Binder substitutions against a DUF3368 domain-containing protein

The target was a DUF3368 domain-containing protein from unclassified Candidatus Bathyarchaeota.

Target sequence: MIAIPDMQIMILLLKQNQLQLLRLTYDKIIIPTSYISEFSGAKLDTPLLEGWLEIFDPDFEHLMHVDQAESKTGIKLSVSEEACLALALQNKAIVLTEDRENHTVAKLLNLEIEGISQIIIRACKSNKISKETSIKLLREIHNSIAPIITSYINIEEQLVKSL

Starting minibinder: MSLLDKLIELLKNPSASDEEAMEEFDKLAQELAEEEAKKASEEDAEYIKEVYYDYLRTLVKLYLESLKEKRQ

Predicted structure:
């Protein structure tokens, strides 16, 4: 199972020292080359050396599909966001995003989309993190950011307890 | 009893078939998404409804997958 995190997910996980959630949850993470300039230095060196993070750029065909979806929605994504969605098309991968515009364009492209809560819940379901750790992380995410989906923390906790 | 409480109770006692379970969750997820959309501005309401429905649907799929693995 391949996932492509957008820039906001990468920033959030790095700030929380939780980039390992991606390793624990998905088989491979792919990011476009443009992310390197934003996260230069040691922050990505270890994931790249361990092989679960890969740098890859999308081909022109898939970038054109994203451009067409942008035209239909009237949304203009950044170069990095375009590359993220094009990689997801090319690899039949899950897009990781909490951004409204990325979500809207990705939905038009019929891409699978997951947010931070799904990452945590998948890791818990796979027994990679404990139920107690999962609930703590879910609460921290809901307290520290205002994602579109903040009102369902009770469902998330009940689901984790039932796993 | 709130719609959220109904969804939680349904998670505890899902229907025997996946098709029936998904239909029950779909109805409640749509109702919950509509409630959240009412809190948003008129111009954002359709987007909020779509995002909340997709989110809830994904959570239910993860839960049903977990139940099948435990039954094996």
């Amino acid at each position: 199972m391949i996932a492509i995190p957008d820039m906001q997910i990468m920033i959030l996980l790095l700030k929380q020292n939780q980039l390992q959630l991606l390793r624990l949850t998905y088989d491979k993470i792919i990011i476009p080359t443009s992310y390197i300039s934003e996260f230069s230095g040691a922050k990505l060196d270890t994931p790249l050396l361990e092989g679960w993070l890969e740098i890859f750029d999308p081909d022109f065909e898939h970038l054109m599909h994203v451009d067409q979806a942008e035209s239909k929605t009237g949304i203009k994504l950044s170069v990095s966001e375009e590359a993220c969605l094009a990689l997801a098309l090319q690899n039949k991968a899950i897009v990781l995003t909490e951004d409204r515009e990325n979500h809207t364009v990705a939905k038009l492209l019929n891409l699978e989309i997951e947010g931070i809560s799904q990452i945590i819940i998948r890791a818990c379901k796979s027994n990679k993190i404990s139920k107690e750790t999962s609930i703590k992380l879910l609460r921290e995410i809901h307290n520290s950011i205002a994602p579109i989906i903040t009102s369902y923390i009770n469902i998330e906790e009940q689901l984790v307890k039932s796993l | 009893m709130s719609l959220l409480d109904k969804l939680i109770e349904l998670l505890k006692n899902p229907s025997a078939s996946d098709e029936e379970a998904m239909e029950e969750f779909d109805k409640l997820a749509q109702e919950l998404a509509e409630e959240e959309a009412k809190k948003a501005s008129e111009e954002d309401a359709e987007y909020i409804k779509e995002v909340y429905y997709d989110y809830l649907r994904t959570l239910v799929k993860l839960y049903l997958e977990s139940l099948k693995e435990k039954r094996q």

Every structure and binding outcome here was computed, and none was measured.

1. The first round changed the binder's Y to H at position 55, in helix 3; the starting design had no reliable pose, so the tyrosine's contacts were unknown. The substitution was predicted to boost binding, and the variant became the working design. H55 hydrogen-bonded to target Q118 and E156 and packed against Y152. Its compact ring, able to donate and accept hydrogen bonds, probably suited this polar spot.

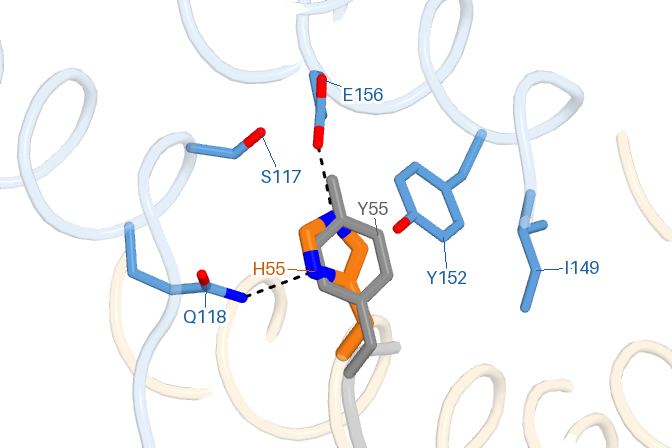
Y to H at position 55 near target Q118, Y152 and E156, with the old side chain gray, the new orange and target residues blue. Each close-up shows one of several predicted models, with close polar atoms joined by dashes; the description keeps to bonds found in a majority of the models.

2. Next came Y to L at position 47 and H to N at position 55. Y47 had rested against target R100, while H55 bridged Q118 and E156. The pair was inferior by the score, with no dependable pose. Losing either ring could have been responsible.

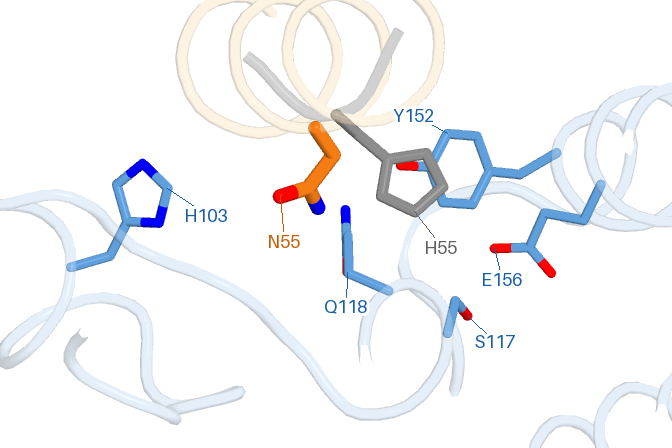
H to N at position 55, near target Q118, Y152 and E156.

3. This round combined Y to W at position 47, beside target R100, with L to W at position 59, which had packed against E156 and L159. Binding was predicted to diminish, and the pose became uncertain. Either tryptophan may have been too bulky.

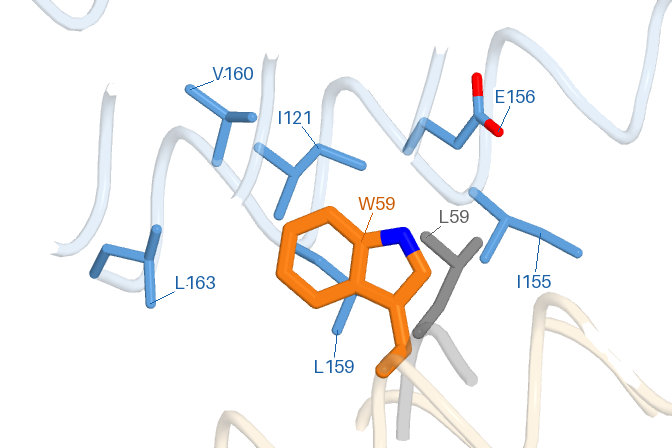
L to W at position 59, near target I121, E156 and L159.

4. L to R at position 11, which had grazed target I155, accompanied H to Q at position 55, the partner of Q118 and E156. The variant was inferior by the score and could not be placed reliably. Glutamine may have imitated histidine poorly, or arginine's charge may have been unwelcome near I155.

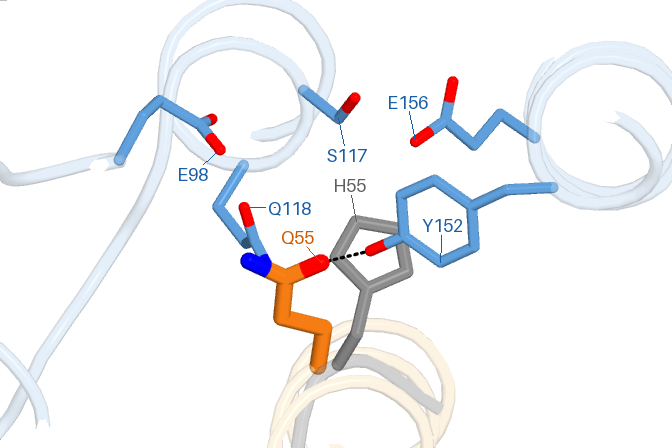
H to Q at position 55, near target Q118, Y152 and E156.

5. L to W at position 59 was tried alone, replacing the leucine against target E156 and L159. It was predicted to diminish binding and left no trustworthy pose. This substitution thus sufficed to unsettle the model, probably by crowding a leucine-sized space.

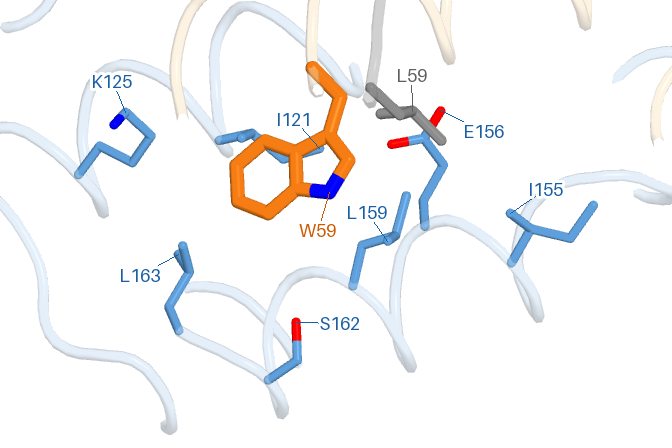
L to W at position 59, near target I121, I155, E156 and L159.

6. I to M at position 48 came with L to M at position 62. I48 had touched target I148 and I149, and L62 had touched I121 and R122. The result was inferior by the score, its placement unresolved. Flexible methionines may have packed less snugly than branched side chains.

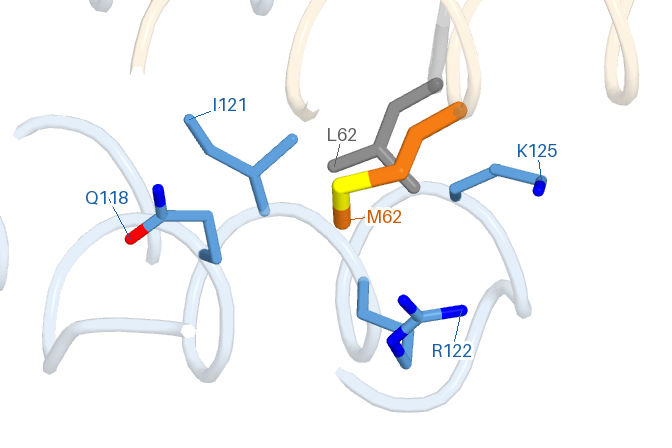
L to M at position 62, near target Q118, I121 and R122.

7. K to R at position 12, which had brushed target Q158, joined I to V at position 48, against I148 and I149. Predicted binding was essentially unchanged, and neither was kept. R12 hydrogen-bonded to Q158 and binder E65 gained a salt bridge to target R122, but the shorter V48 hardly reached its partners. Gains and losses may have cancelled.

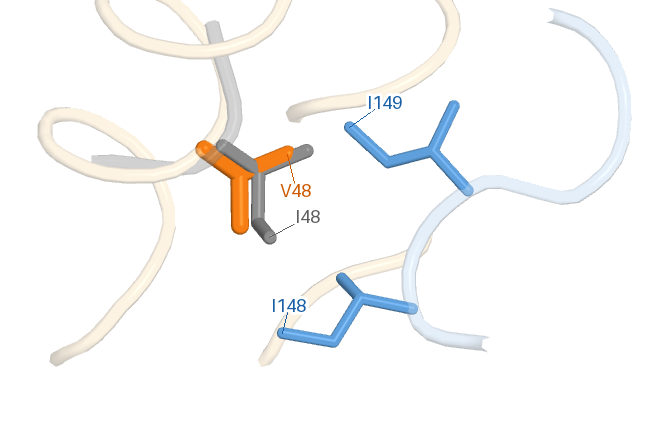
I to V at position 48, beside target I148 and I149.

8. The substitutions were L to H at position 59, against target E156 and L159, and L to K at position 62, against I121 and R122. Together they were predicted to diminish binding, and no clear pose emerged. Both put polar groups on greasy surfaces, and target R122 may have repelled the lysine.

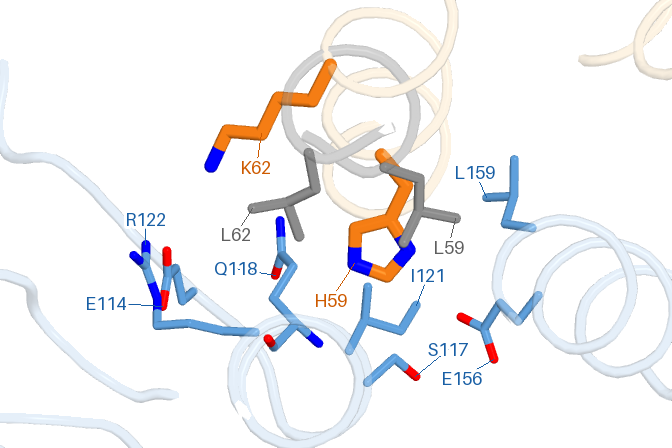
L to H at position 59 and L to K at position 62, near target I121, R122 and L159.

9. V to A at position 51, which had packed on target H103, was paired with E to K at position 69, which had formed a salt bridge with K125. The score stayed about level, and the working design stood. A51 only skimmed H103 and Y152, and K69 scarcely met K125, suggesting that neither original contact was essential.

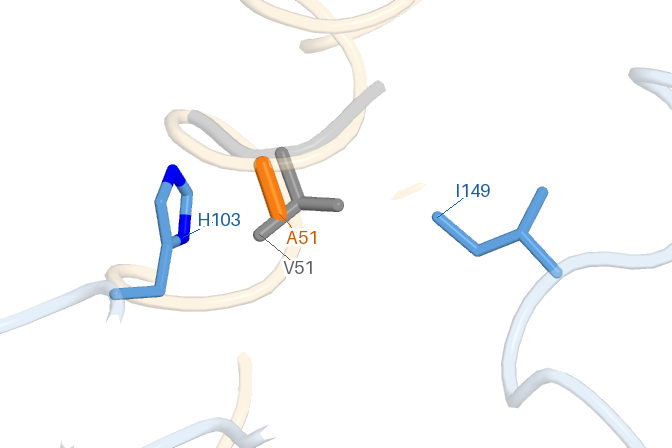
V to A at position 51, near target H103 and I149.

10. Y to H at position 47 and E to L at position 69 replaced the residues contacting target R100 and K125, respectively. This design was inferior by the score and lacked a convincing pose. Since the salt bridge had seemed dispensable in round 9, the tyrosine was the likelier loss.

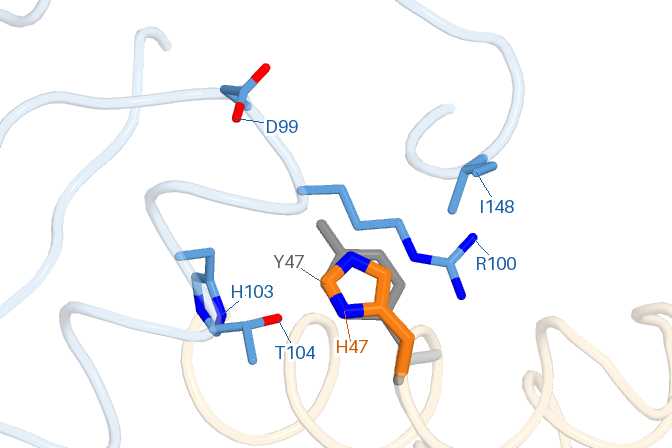
Y to H at position 47, near target R100, H103 and I148.

11. L to I at position 62, against target I121 and R122, came with S to H at position 66, against K125. The pair was superior by the score and was carried forward. I62 touched Q118, R122 and K125, while H66 reached L163 as well as K125. Binder E65 gained a salt bridge to target R122, though binder L59 lost its packing on E156 and L159. Broader coverage by the end of helix 3 may explain the gain.

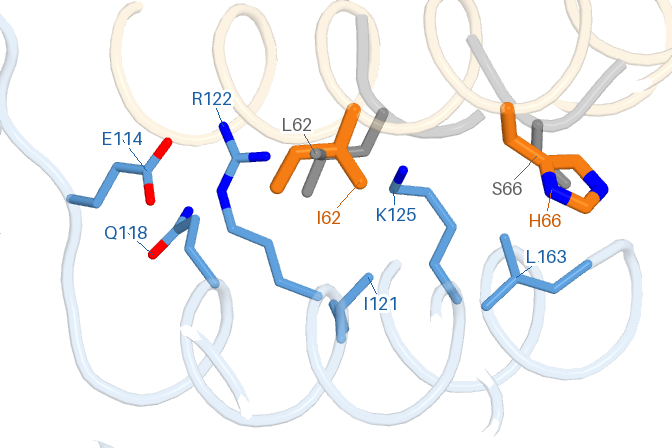
L to I at position 62 and S to H at position 66, near target R122, K125 and L163.

12. I to L at position 8, against target Q158, accompanied E to D at position 43, which had grazed R100. Predicted binding held roughly steady, and neither was adopted. Both conservative replacements preserved the old contacts.

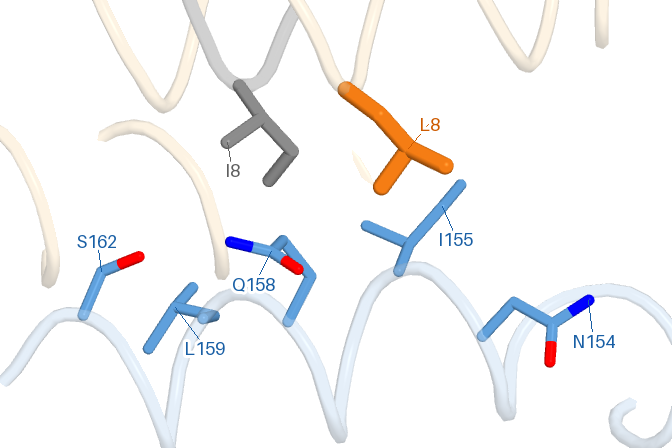
I to L at position 8, near target I155, Q158 and L159.

13. This round made H to I at position 55 and E to Y at position 65. H55 had contacted target Q118, E156 and Y152, and E65 had paired with R122. Binding was predicted to diminish sharply, with no credible pose remaining. Isoleucine cannot supply histidine's side-chain hydrogen bonds, though the lost charge at 65 may also have mattered.

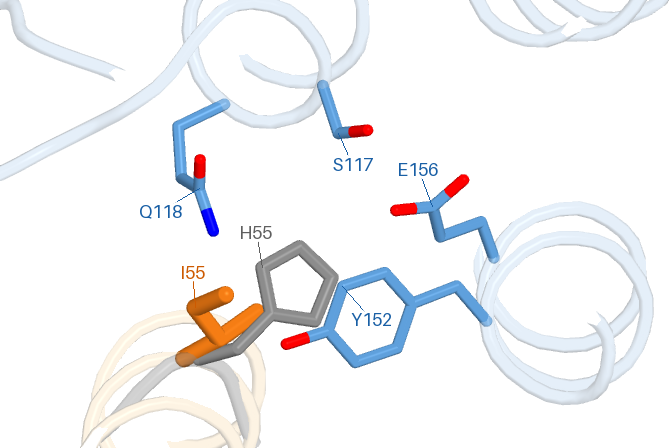
H to I at position 55, laid onto the earlier pose, near target Q118, Y152 and E156.

14. L to I at position 11, then without a steady target contact, joined D to M at position 44, which had formed a salt bridge with target R100. The pair was predicted to boost binding greatly and entered the working design. The pose shifted: I11 packed on Q158 and L159, while M44 lightly touched P147 and I149. Binder L4 and L32 gained packing on target S151, and binder E46 took over the R100 salt bridge. Binder Y47 lost its R100 packing, and Y52 and H55 each lost a hydrogen bond. The benefit probably came from reseating the binder, with helices 1 and 2 more engaged.

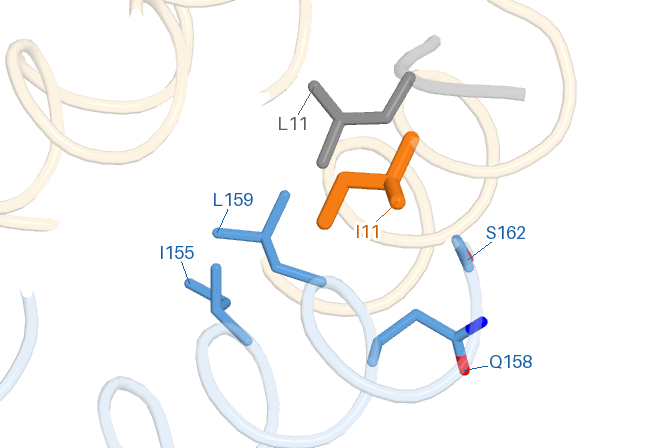
L to I at position 11, with the old binder laid onto the new pose, near target Q158 and L159.

15. E to G at position 50, which had paired with target R100, came with L to I at position 59, against S117, Q118, I121, E156 and L159. The variant was inferior by the score. I59 kept all those partners, but G50 had none, and binder Y47 lost a hydrogen bond to target E98's backbone. Despite new hydrogen bonds elsewhere, the missing salt bridge and glycine's tendency to loosen helices were plausible causes.

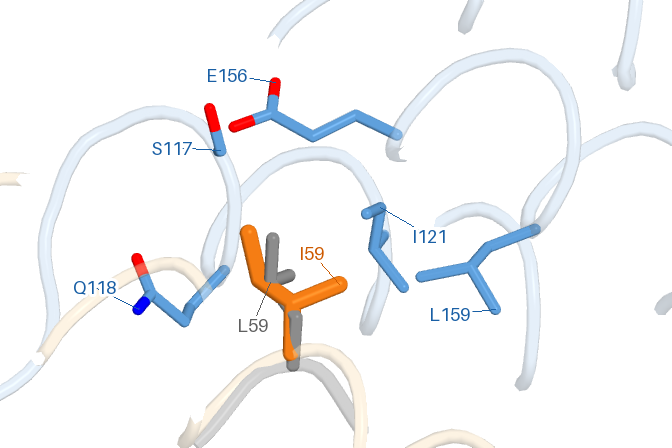
L to I at position 59, near target Q118, I121 and L159.

16. A to M at position 33, in helix 2, accompanied T to V at position 58. A33 had barely reached target Y152, and T58 had rested on Q118. Superior by the score, this became the working design. M33 packed on Y152, and V58 on E114 and Q118. Binder Y47 and Y52 gained contacts with the target's A146–P147 loop, while binder H55 lost those with T97, E114 and G115. Added nonpolar packing probably helped.

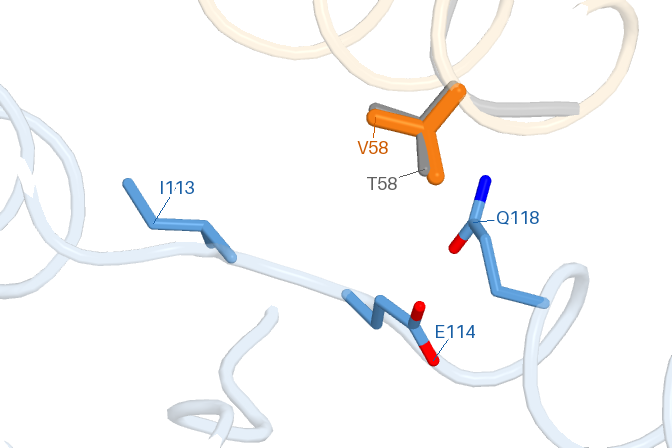
T to V at position 58, near target I113, E114 and Q118.

17. L to I at position 7, which had skimmed target I155, joined E to D at position 34, which had no lasting target contact. The score barely moved, and both were dropped. I7 packed on I155, perhaps offset by binder Y52 leaving target A146.

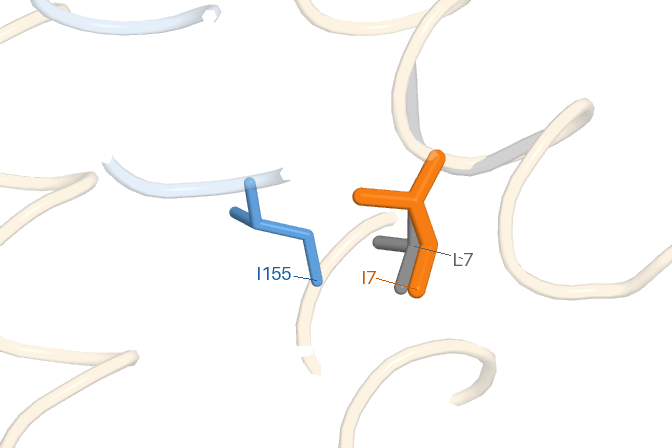
L to I at position 7, beside target I155.

18. L to V at position 4 came with Y to K at position 52. L4 had touched target S151, N154 and I155; Y52 had lain among H142, A146, P147, I149 and Y152, hydrogen-bonding to P147's backbone. The pair was predicted to diminish binding and was discarded. V4 retained only S151, while K52 kept Y152 and formed a salt bridge with E98. That bridge apparently could not repay the lost packing.

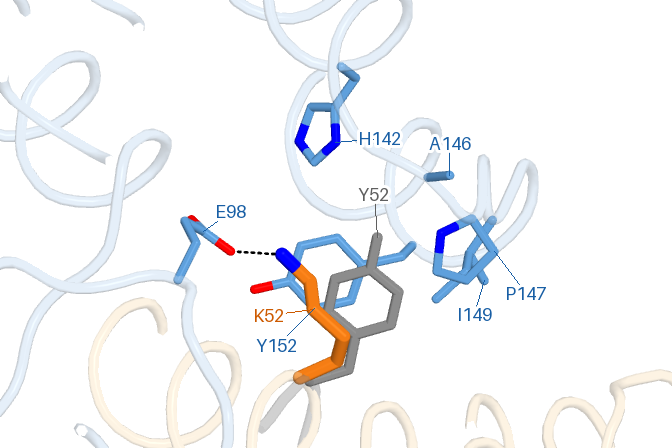
Y to K at position 52, near target E98, P147, I149 and Y152.

The best design came from round 16 and carried I11, M33, M44, H55, V58, I62 and H66. It was far superior to the start by the score, with a confidently modelled interface.

Final sequence: MSLLDKLIELIKNPSASDEEAMEEFDKLAQELMEEEAKKASEEMAEYIKEVYYDHLRVLVKIYLEHLKEKRQ

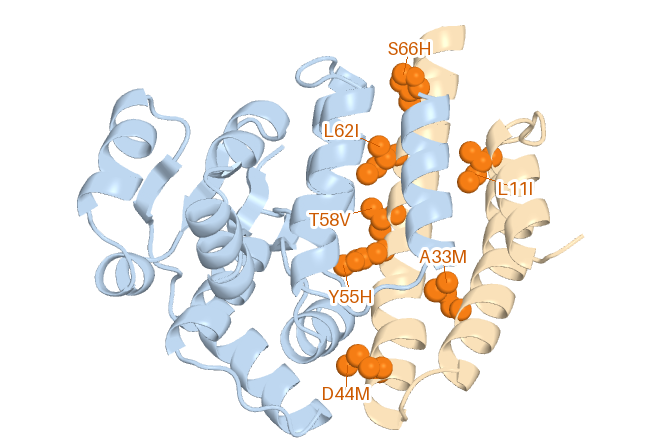
The final complex, with the target pale blue, the binder pale orange and side chains differing from the start as orange spheres.

The predictions favored an interface carried by binder helix 3: tyrosines at 47 and 52 against the target's P147 loop, histidine at 55 beside Q118, and leucine at 59 against I121 and L159. Branched nonpolar residues at 58 and 62 flanked target Q118, and histidine at 66 reached L163. From the other helices, the models favored aliphatic side chains at 4, 11 and 33 against target S151, L159 and Y152, respectively. Acidic binder residues at 46, 54 and 69 met target R100, K107 and K125, although the last seemed optional.

The predictions argued against tryptophan at 59 and a return to tyrosine at 55. Less certainly, because these substitutions came in pairs, they disfavored other replacements for H55, losing either tyrosine at 47 or 52, polar residues at 59 and 62, and glycine at 50.